# Fitting an antibody Fv around a helical tyrosine

A tyrosine on a helix, touched by both antibody chains, is the landmark of this site on a polymerase nucleotidyl transferase domain-containing protein from Alphaproteobacteria. Nothing was tested at the bench; all structures and effects on binding are model predictions.

Target sequence: MEKQDIIAKLRENEAALRALGVTHAALFGSRARGDHRPDSDIDIMIEVDPGAQISLYEYVGLKEQIAGFFGVPVDVVSHEALKPAIRPAVTADAIYAF

Starting Fv: VH: EVQLVQSGAEVKKPGESLKISCKGSGYTSKNSLNGWVRQMPGKGLEWMGLIFMGDDLKEYSPSFQGQVTISADKSITTAYLQWSSLKASDTAMYYCARYIITRKEITISWGQGTLVTVSS VL: DIVMTQTPLSSPVTLGQPASISCRSSQSLLDSNGNNQLSWLQQRPGQPPRLLIYEAKNRASGVPDRFSGSGAGTDFTLKISRVEAEDVGVYYCMQMMTTPTTFGGGTKVEIK

The two are predicted to dock like this:
């Protein structure tokens, strides 16, 4: 599944994701760079409205909902959960769907 | 099938430290949550806190914030509950609950319990 | 914190007769996906809790169909259509809408 297909799938679901408090969604990592193996995870970064105050139950549910858009393994991480040391690299790779 | 095995019963004195464990098997999801629940003798269930095994993100009940530490080692699918200084009032049964949330269903598996007795 | 109020405290039941347990929450448990984040647990004597019902109405795997959940928002019911000896124990509702997670006070089902 190529980066264009991944971005299109995220955009198709933008309204549903925003309803759950997601403000931005991006592809990053090897699939965003184009150097992935066929078995590489899809790496998705999300940003969540801080005012939404979602619980860990909701957070895991959101990760599972996003993973369900794709037929391959997906790793979903929030921007807030990224360690400061790796944020510049993630940002440099990121291709935002919205 | 998800199975949770907790560490064995403990008899401790006030002021001692303790770390109890909850080891999971039968699944490999990194999106699981582990909750710790206290049941005092003859009483109902009290939620202590929750940890997301993947990212080590935690939420504590206000009643237990600062009283215990919840942690995990995802490489061995194990969650921990820890006291730095036990009190007699910590005498209780402690259960772990492992939540696996998928698009199809929610599964909550429970450990067998760890009895902690704190007495002089 | 969401307060969970459970009634009755004790439900003595003749074998083969129905039992009904009520749970009321201080706030709506309906999430933005339209799911009620309410679970029912069974704790048999001397055993850990066991999940019976999730999202108000869905039976967990291996749970007999004599158990059913209903309700929405703030009012929920667990029914046992025909109580069997193995159903003796304490039943708890548990909300997963917010943290801290909270439980009802429990309902003891026993055979009279």
């Amino acid at each position: 599944m190529e980066k264009q297909d991944i971005i299109a799938k995220l955009r198709e679901n933008e309204a549903a994701l925003r309803a759950l408090g997601v403000t931005h969604a991006a592809l990053f990592g090897s699939r965003a760079r184009g150097d992935h193996r066929p078995d590489s995870d899809i790496d998705i970064m999300i940003e969540v409205d801080p005012g939404a105050q979602i619980s860990l139950y909701e957070y895991v549910g959101l990760k599972e909902q996003i993973a369900g858009f794709f037929g391959v393994p997906v790793d979903v991480v929030s921007h807030e959960a990224l360690k400061p040391a790796i944020r510049p690299a993630v940002t440099a790779d990121a291709i935002y769907a919205f | 099938e998800v199975q949770l095995v907790q560490s064995g019963a403990e008899v401790k004195k006030p002021g001692e430290s303790l770390k109890i464990s909850c080891k999971g098997s039968g699944y490999t999801s990194k999106n699981s949550l582990n909750g710790w629940v206290r049941q005092m003798p003859g009483k109902g269930l009290e939620w202590m806190g929750l940890i997301f095994m993947g990212d080590d993100l935690k939420e504590y009940s206000p009643s237990f914030q600062g009283q215990v530490t919840i942690s995990a080692d995802k490489s061995i699918t194990t969650a921990y509950l820890q006291w730095s200084s036990l009190k007699a009032s910590d005498t209780a049964m402690y259960y772990c609950a492992r939540y696996i949330i998928t698009r199809k269903e929610i599964t909550i598996s429970w450990g067998q319990g760890t009895l902690v007795t704190v007495s002089s | 914190d969401i307060v969970m109020t459970q009634t009755p405290l004790s439900s003595p039941v003749t074998l083969g007769q129905p039992a009904s347990i009520s749970c009321r929450s201080s706030q709506s448990l309906l999430d933005s996906n339209g799911n009620n984040q309410l679970s029912w647990l069974q704790q048999r004597p001397g055993q850990p809790p066991r999940l019976l019902i999730y999202e108000a109405k869905n039976r967990a795997s291996g749970v007999p169909d004599r158990f059913s959940g209903s309700g929405a928002g703030t009012d929920f019911t667990l029914k046992i259509s025909r109580v069997e000896a193995e159903d003796v124990g304490v039943y708890y509702c548990m909300q997963m809408m917010t943290t801290p997670t909270t439980f009802g006070g429990g309902t003891k089902v026993e055979i009279k």

H: and L: mark the antibody's heavy and light chains, and numbered residues without a prefix belong to the target. Numbering is sequential along each chain rather than by an antibody scheme.

At the start, that tyrosine, Tyr57, lay against H:Leu33, H:Leu50, H:Tyr99 and L:Met96 and hydrogen-bonded to H:Tyr99 and L:Thr101. Each variant was built on, and compared with, the best design so far, called the reference.

## The heavy-chain loops along the helix

Introducing H:Thr102 to Ser left the predicted grip about the same. Both side chains only grazed Glu64 from CDR-H3, so the threonine's methyl group probably contributed little. The starting design remained the reference.

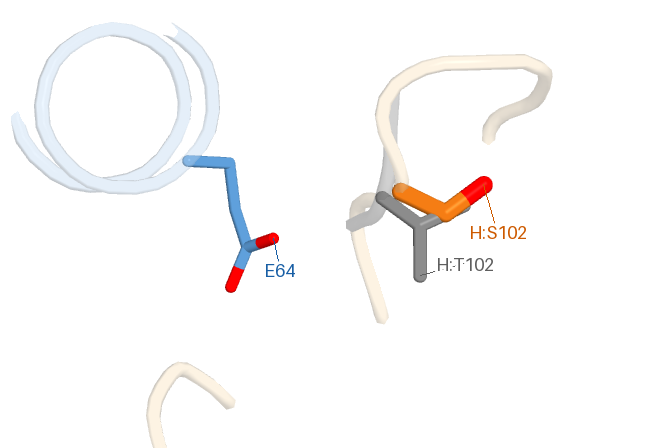
H:Thr102 to Ser beside Glu64, with the old side chain gray, the new one orange and the target residue blue. In every panel, a dashed line is a polar contact in that particular model; the text counts only contacts that most of the models share.

With H:Asp55 to Tyr and H:Arg103 to Asn, recognition was predicted to deteriorate sharply. The aspartate had brushed Tyr59 and Lys63, and the arginine had rested on Glu64 and Gly68. The variant could not be placed reliably, so neither mutation could be singled out, and both were dropped.

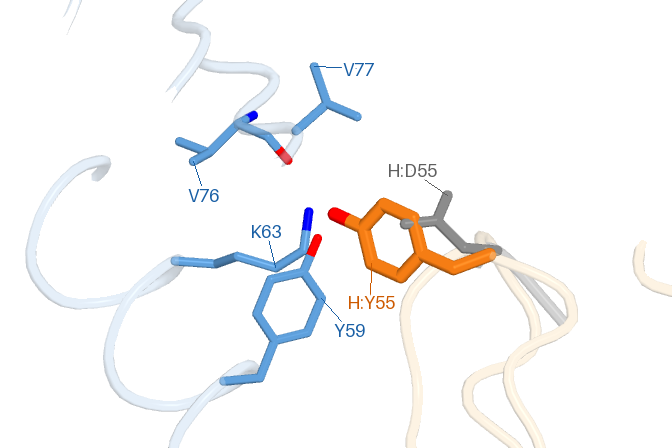
H:Asp55 to Tyr, overlaid on the reference pose near Tyr59, Lys63, Val76 and Val77.

In the model, H:Lys30 to Phe, H:Asn31 to Phe and L:Met97 to His appeared neutral together and were not kept. CDR-H1 lost the lysine's salt bridge to Asp41 and the asparagine's hydrogen bond to Glu64, and neither ring found a steady partner. The histidine, like the methionine, only skimmed Ser55 and Glu58. Those polar CDR-H1 contacts therefore seemed dispensable.

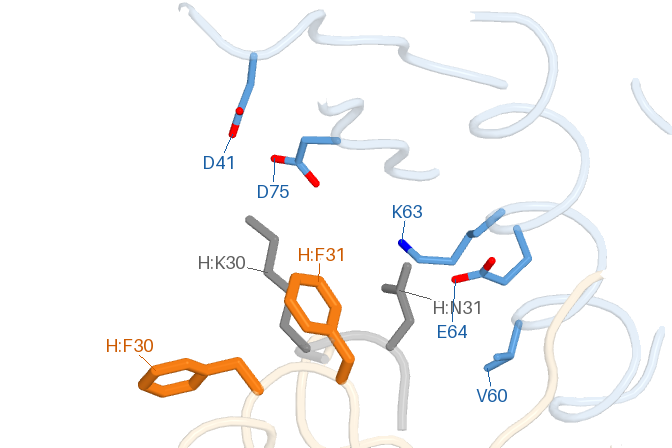
H:Lys30 to Phe and H:Asn31 to Phe, with Asp41, Lys63, Glu64 and Asp75.

## CDR-H2 and the light-chain loops

Grafting H:Leu50 to Arg onto the reference greatly loosened its predicted grip. The leucine had sat against Leu56 and Tyr57, whereas the arginine variant had no dependable binding geometry. A long, charged side chain is costly to bury against such a greasy patch, which likely explains why. Leucine stayed.

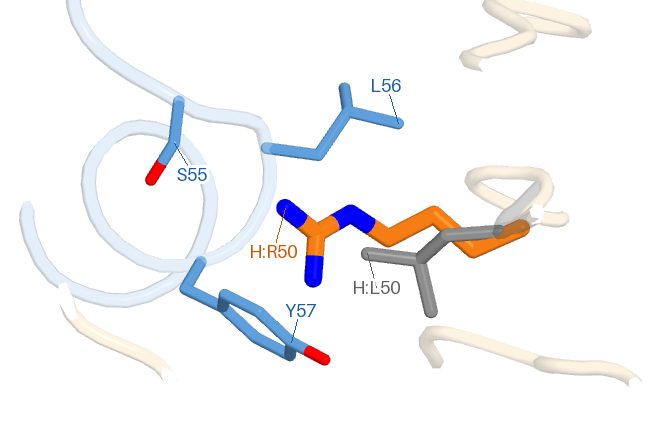
H:Leu50 to Arg, overlaid on the reference pose near Ser55, Leu56 and Tyr57.

With H:Asp55 to Glu and L:Met96 to Val, recognition was expected to continue largely unaltered. The longer acid formed a salt bridge with Lys63, hydrogen-bonded to Tyr59 and lay against Tyr59 and Ala81. Valine still touched Tyr57, while H:Phe52 gained contact with Leu56 and L:Thr99 with Ser55. The richer contacts did not explain the flat result, and the reference stood.

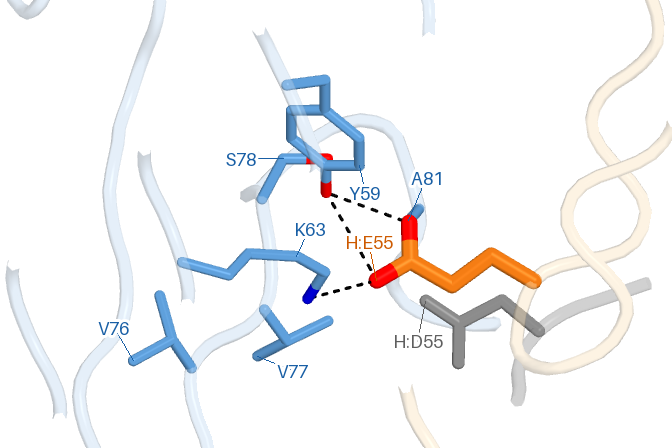
H:Asp55 to Glu among Tyr59, Lys63, Val77 and Ala81.

H:Phe52 to Trp with H:Asp55 to Ala appeared to compromise computed binding severely, and the pair was discarded. The phenylalanine had covered Tyr59, Val60 and Lys63, while the aspartate had made only glancing contact. Tryptophan may have been too bulky, but there was no trustworthy structure to check.

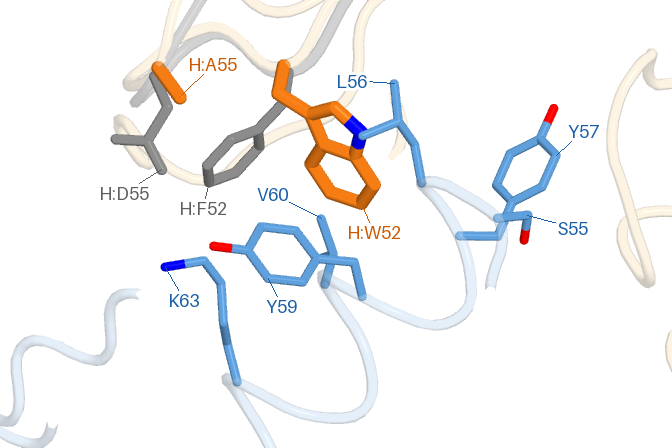
H:Phe52 to Trp and H:Asp55 to Ala, overlaid on the reference pose near Tyr59, Val60 and Lys63.

Adding L:Asn33 to Gln left the modelled grip essentially unchanged. The asparagine had hardly reached Leu20 and Gln65; glutamine hydrogen-bonded to Gln65, but the H:Lys30 bridge to Asp41 disappeared. A hydrogen bond at the rim competes with water and may earn little. The mutation was not retained.

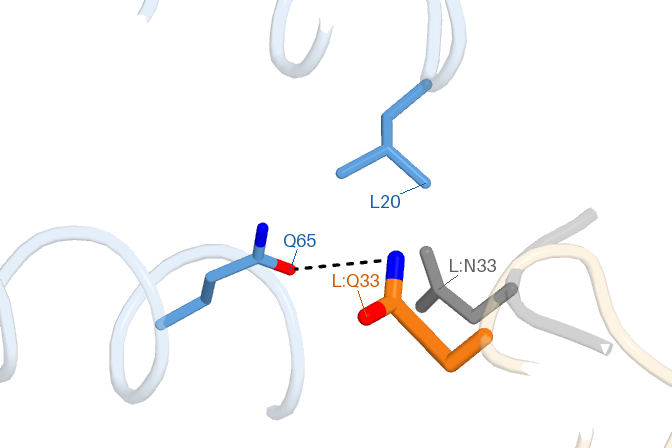
L:Asn33 to Gln beside Leu20 and Gln65.

With H:Asp55 to Glu alone, recognition was predicted to improve, and this became the reference. An extra methylene apparently gave the acid enough reach for the Lys63 salt bridge, the Tyr59 hydrogen bond and packing against Tyr59 and Ala81. H:Phe52 again picked up Leu56. By comparison, L:Met96 to Val had probably cancelled this benefit earlier, perhaps because the shorter valine fitted Tyr57 less snugly.

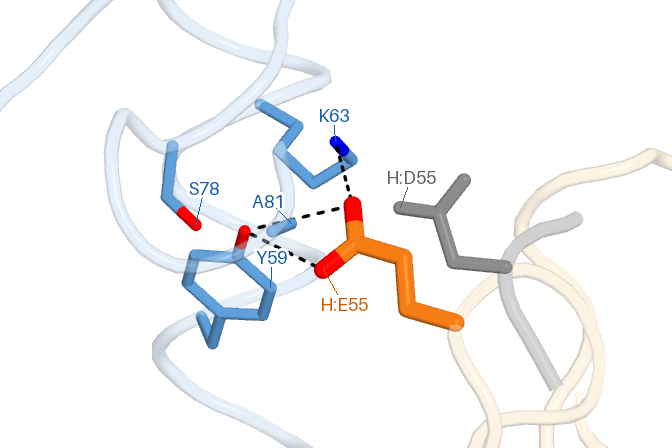
H:Asp55 to Glu with Tyr59, Lys63, Ser78 and Ala81.

## The patch from Leu56 to Lys63

Together, H:Lys58 to Glu, H:Tyr99 to Val and H:Arg103 to Lys appeared to weaken predicted binding, and none was kept. Valine touched Tyr57 and Val60 but lacked the tyrosine's hydrogen bond, and both H:Leu33 and L:Thr99 lost their packing against Tyr57. The new lysine preserved neither the arginine's packing nor the Glu64 salt bridge it made in this reference. H:Glu58 gave up only a faint touch on Leu56. The cost may thus have come mainly from CDR-H3.

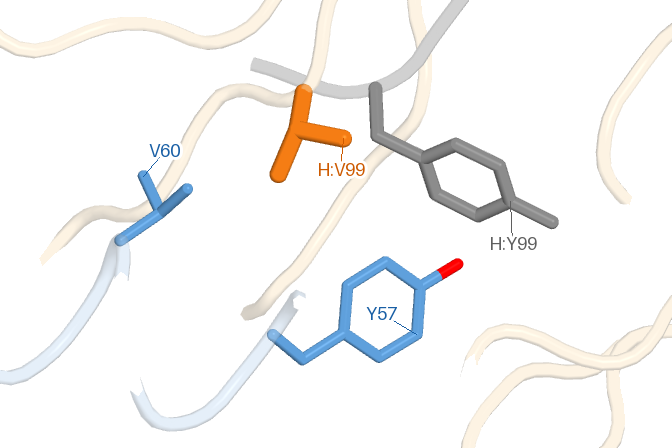
H:Tyr99 to Val beside Tyr57 and Val60.

Grafting on H:Ser29 to His, H:Phe52 to Tyr and H:Tyr99 to Phe tightened the predicted grip, and all three entered the reference. H:Tyr52 kept the ring's contacts with Leu56, Tyr59, Val60 and Lys63 and added a hydrogen bond to Lys63. H:Phe99 still leaned on Tyr57 without a hydrogen bond, although L:Thr99 lost its packing there. The histidine grazed Glu64, whereas serine had had no steady partner. Credit could not be divided, but the hydroxyl of H:Tyr99 seemed unnecessary.

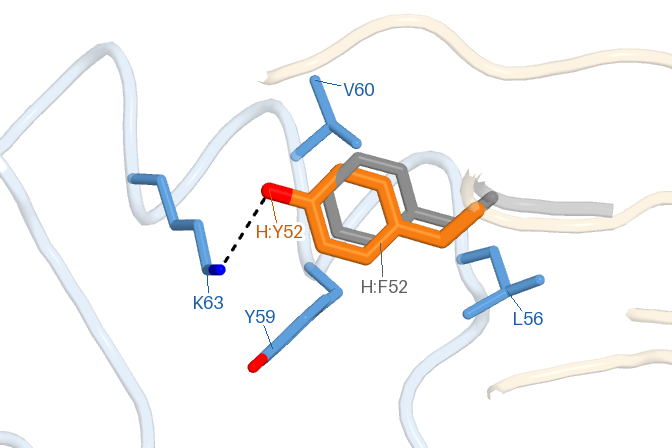
H:Phe52 to Tyr with Leu56, Tyr59, Val60 and Lys63.

With H:Leu50 to Lys, H:Tyr52 to Met and H:Ile101 to Arg, recognition was expected to decline, so the reference held. Lysine kept Leu56 but lost Tyr57, and methionine kept Tyr59 and Val60 but lost Leu56 and Lys63. Arginine retained the isoleucine's contact with Tyr57, bonded to its backbone and reached Gly61, while H:Asn31 switched from Glu64 to Lys63. The new contacts apparently did not repay the thinner packing.

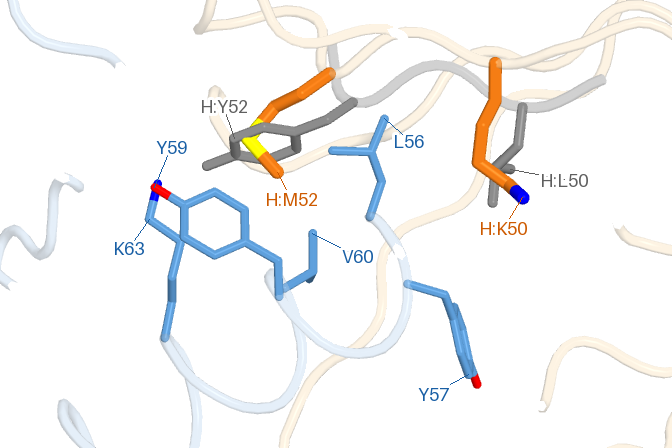
H:Tyr52 to Met and H:Leu50 to Lys with Leu56, Tyr57, Tyr59, Val60 and Lys63.

By the model's estimate, H:Leu33 to Tyr, H:Tyr52 to Thr and H:Phe99 to Arg compromised binding badly, and they were set aside. H:Tyr33 lost Leu56, threonine touched only Leu56, and arginine left Tyr57 for a salt bridge with Glu64. The Fv shifted, gaining CDR-H1 contacts with Asp41, Val74 and Asp75 while losing the hydrogen bonds from H:Glu59 to the Leu56 backbone and from H:Asn31 to Glu64. The replaced side chains had probably helped hold it in register.

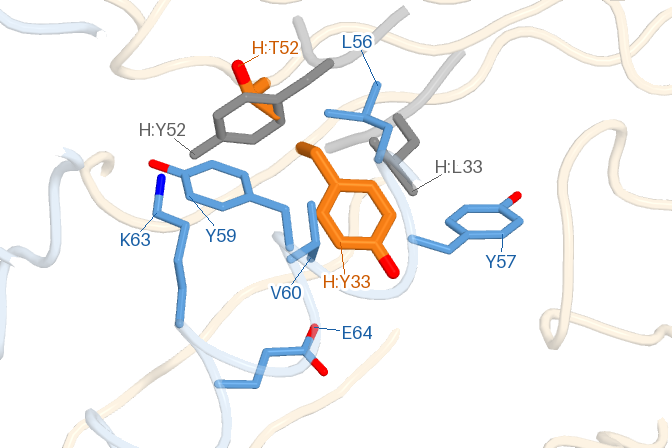
H:Tyr52 to Thr and H:Leu33 to Tyr with Leu56, Tyr57, Tyr59 and Val60.

Introducing H:Leu50 to Val, H:Glu55 to Trp and H:Phe99 to Val loosened the computed grip greatly, and none was carried forward. Tryptophan lay on Val77 and Ala81 but gave up the glutamate's links to Tyr59 and Lys63. H:Val50 fell short of Tyr57, and H:Leu57 lost Tyr59. H:Val99 still met Tyr57, with less surface to offer. Lost charge pairing and poorer packing plausibly both contributed.

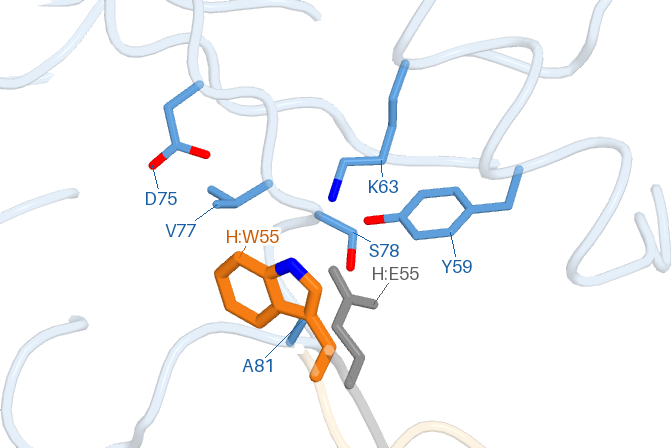
H:Glu55 to Trp among Tyr59, Lys63, Val77 and Ala81.

With H:Tyr52 to Gln and L:Thr101 to Val, recognition was predicted to fall steeply, and the reference was retained. The pair removed the ring spanning Leu56 to Lys63 and the threonine hydroxyl that bonded to Tyr57. Either loss could have mattered, but the variant's placement was too uncertain to read new contacts.

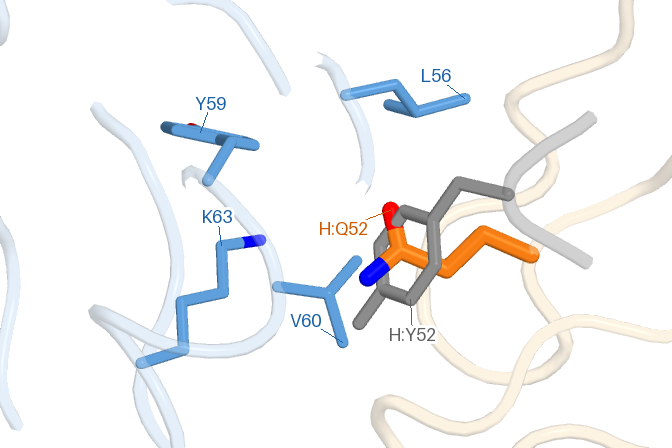
H:Tyr52 to Gln, overlaid on the reference pose near Leu56, Tyr59, Val60 and Lys63.

## CDR-L1 and the edge around Glu58

H:Lys58 to Ile with L:Ser32 to Arg appeared to boost predicted binding, and both joined the reference. The serine had only brushed Leu20. Arginine lay along it, hydrogen-bonded to the backbones of Leu20 and Ala52, and formed a salt bridge with Glu58. Backbone carbonyls beside an acid suit a guanidinium group well. Isoleucine, like lysine, scarcely touched Leu56, making the arginine the likelier contributor, although it was never tested alone. H:Asn31 also gained contact with Lys63.

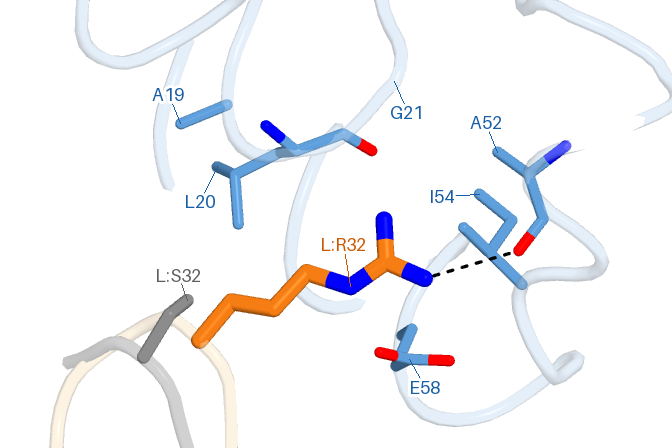
L:Ser32 to Arg with Leu20, Ala52, Ile54 and Glu58.

Grafting on H:Asn31 to Asp, H:Ile101 to Tyr and L:Arg32 to Trp left the predicted grip far weaker, and the variant was dropped. Tryptophan rested on Leu20 and Ile54 but lost the arginine's hydrogen bonds and salt bridge. Aspartate put a negative charge beside Glu64, the asparagine's former partner; since phenylalanine had been tolerated there, repulsion seemed a likelier problem than the missing bond. H:Tyr101 kept Tyr57 and exchanged Val60 for Gly61.

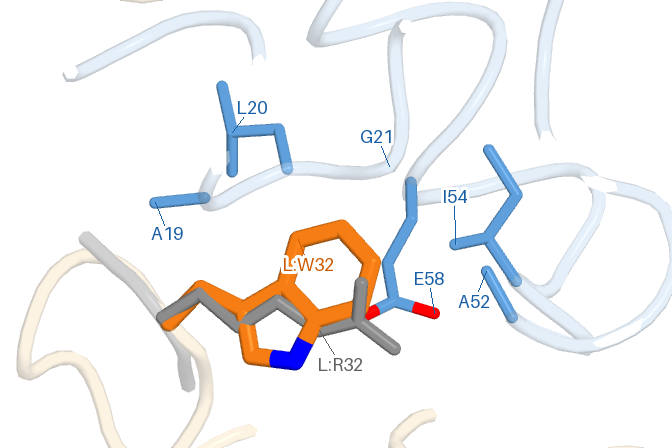
L:Arg32 to Trp with Leu20, Ala52, Ile54 and Glu58.

## The whole interface

The best design carried H:Ser29 to His, H:Phe52 to Tyr, H:Asp55 to Glu, H:Lys58 to Ile, H:Tyr99 to Phe and L:Ser32 to Arg. It was predicted to bind far better than the starting Fv, with a confidently modelled interface.

Final Fv: VH: EVQLVQSGAEVKKPGESLKISCKGSGYTHKNSLNGWVRQMPGKGLEWMGLIYMGEDLIEYSPSFQGQVTISADKSITTAYLQWSSLKASDTAMYYCARFIITRKEITISWGQGTLVTVSS VL: DIVMTQTPLSSPVTLGQPASISCRSSQSLLDRNGNNQLSWLQQRPGQPPRLLIYEAKNRASGVPDRFSGSGAGTDFTLKISRVEAEDVGVYYCMQMMTTPTTFGGGTKVEIK

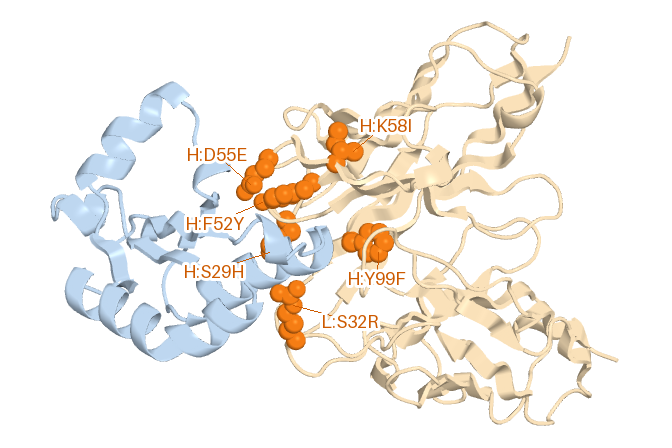
The final complex, with the target pale blue, the Fv pale orange and side chains that differ from the start as orange spheres.

The predictions favor a nonpolar cradle for Leu56, Tyr57 and Val60, built from H:Leu33, H:Leu50, H:Phe99, H:Ile101 and L:Met96, with L:Thr101 bonding to Tyr57 and H:Glu59 to the Leu56 backbone. They also favor a six-membered aromatic ring, as in H:Tyr52, over Tyr59, Val60 and Lys63. On the flanks they prefer complementary charges with enough reach: H:Glu55 for Lys63, the only gain isolated by a single mutation, and probably L:Arg32 for Glu58 and the nearby backbone.

They argue against a positive charge in place of H:Leu50. Less directly, since these mutations came in groups, they disfavor non-aromatic replacements for H:Tyr52 or H:Phe99, tryptophan for H:Tyr52, bulky aromatics in place of H:Glu55 or L:Arg32, and an acid facing Glu64.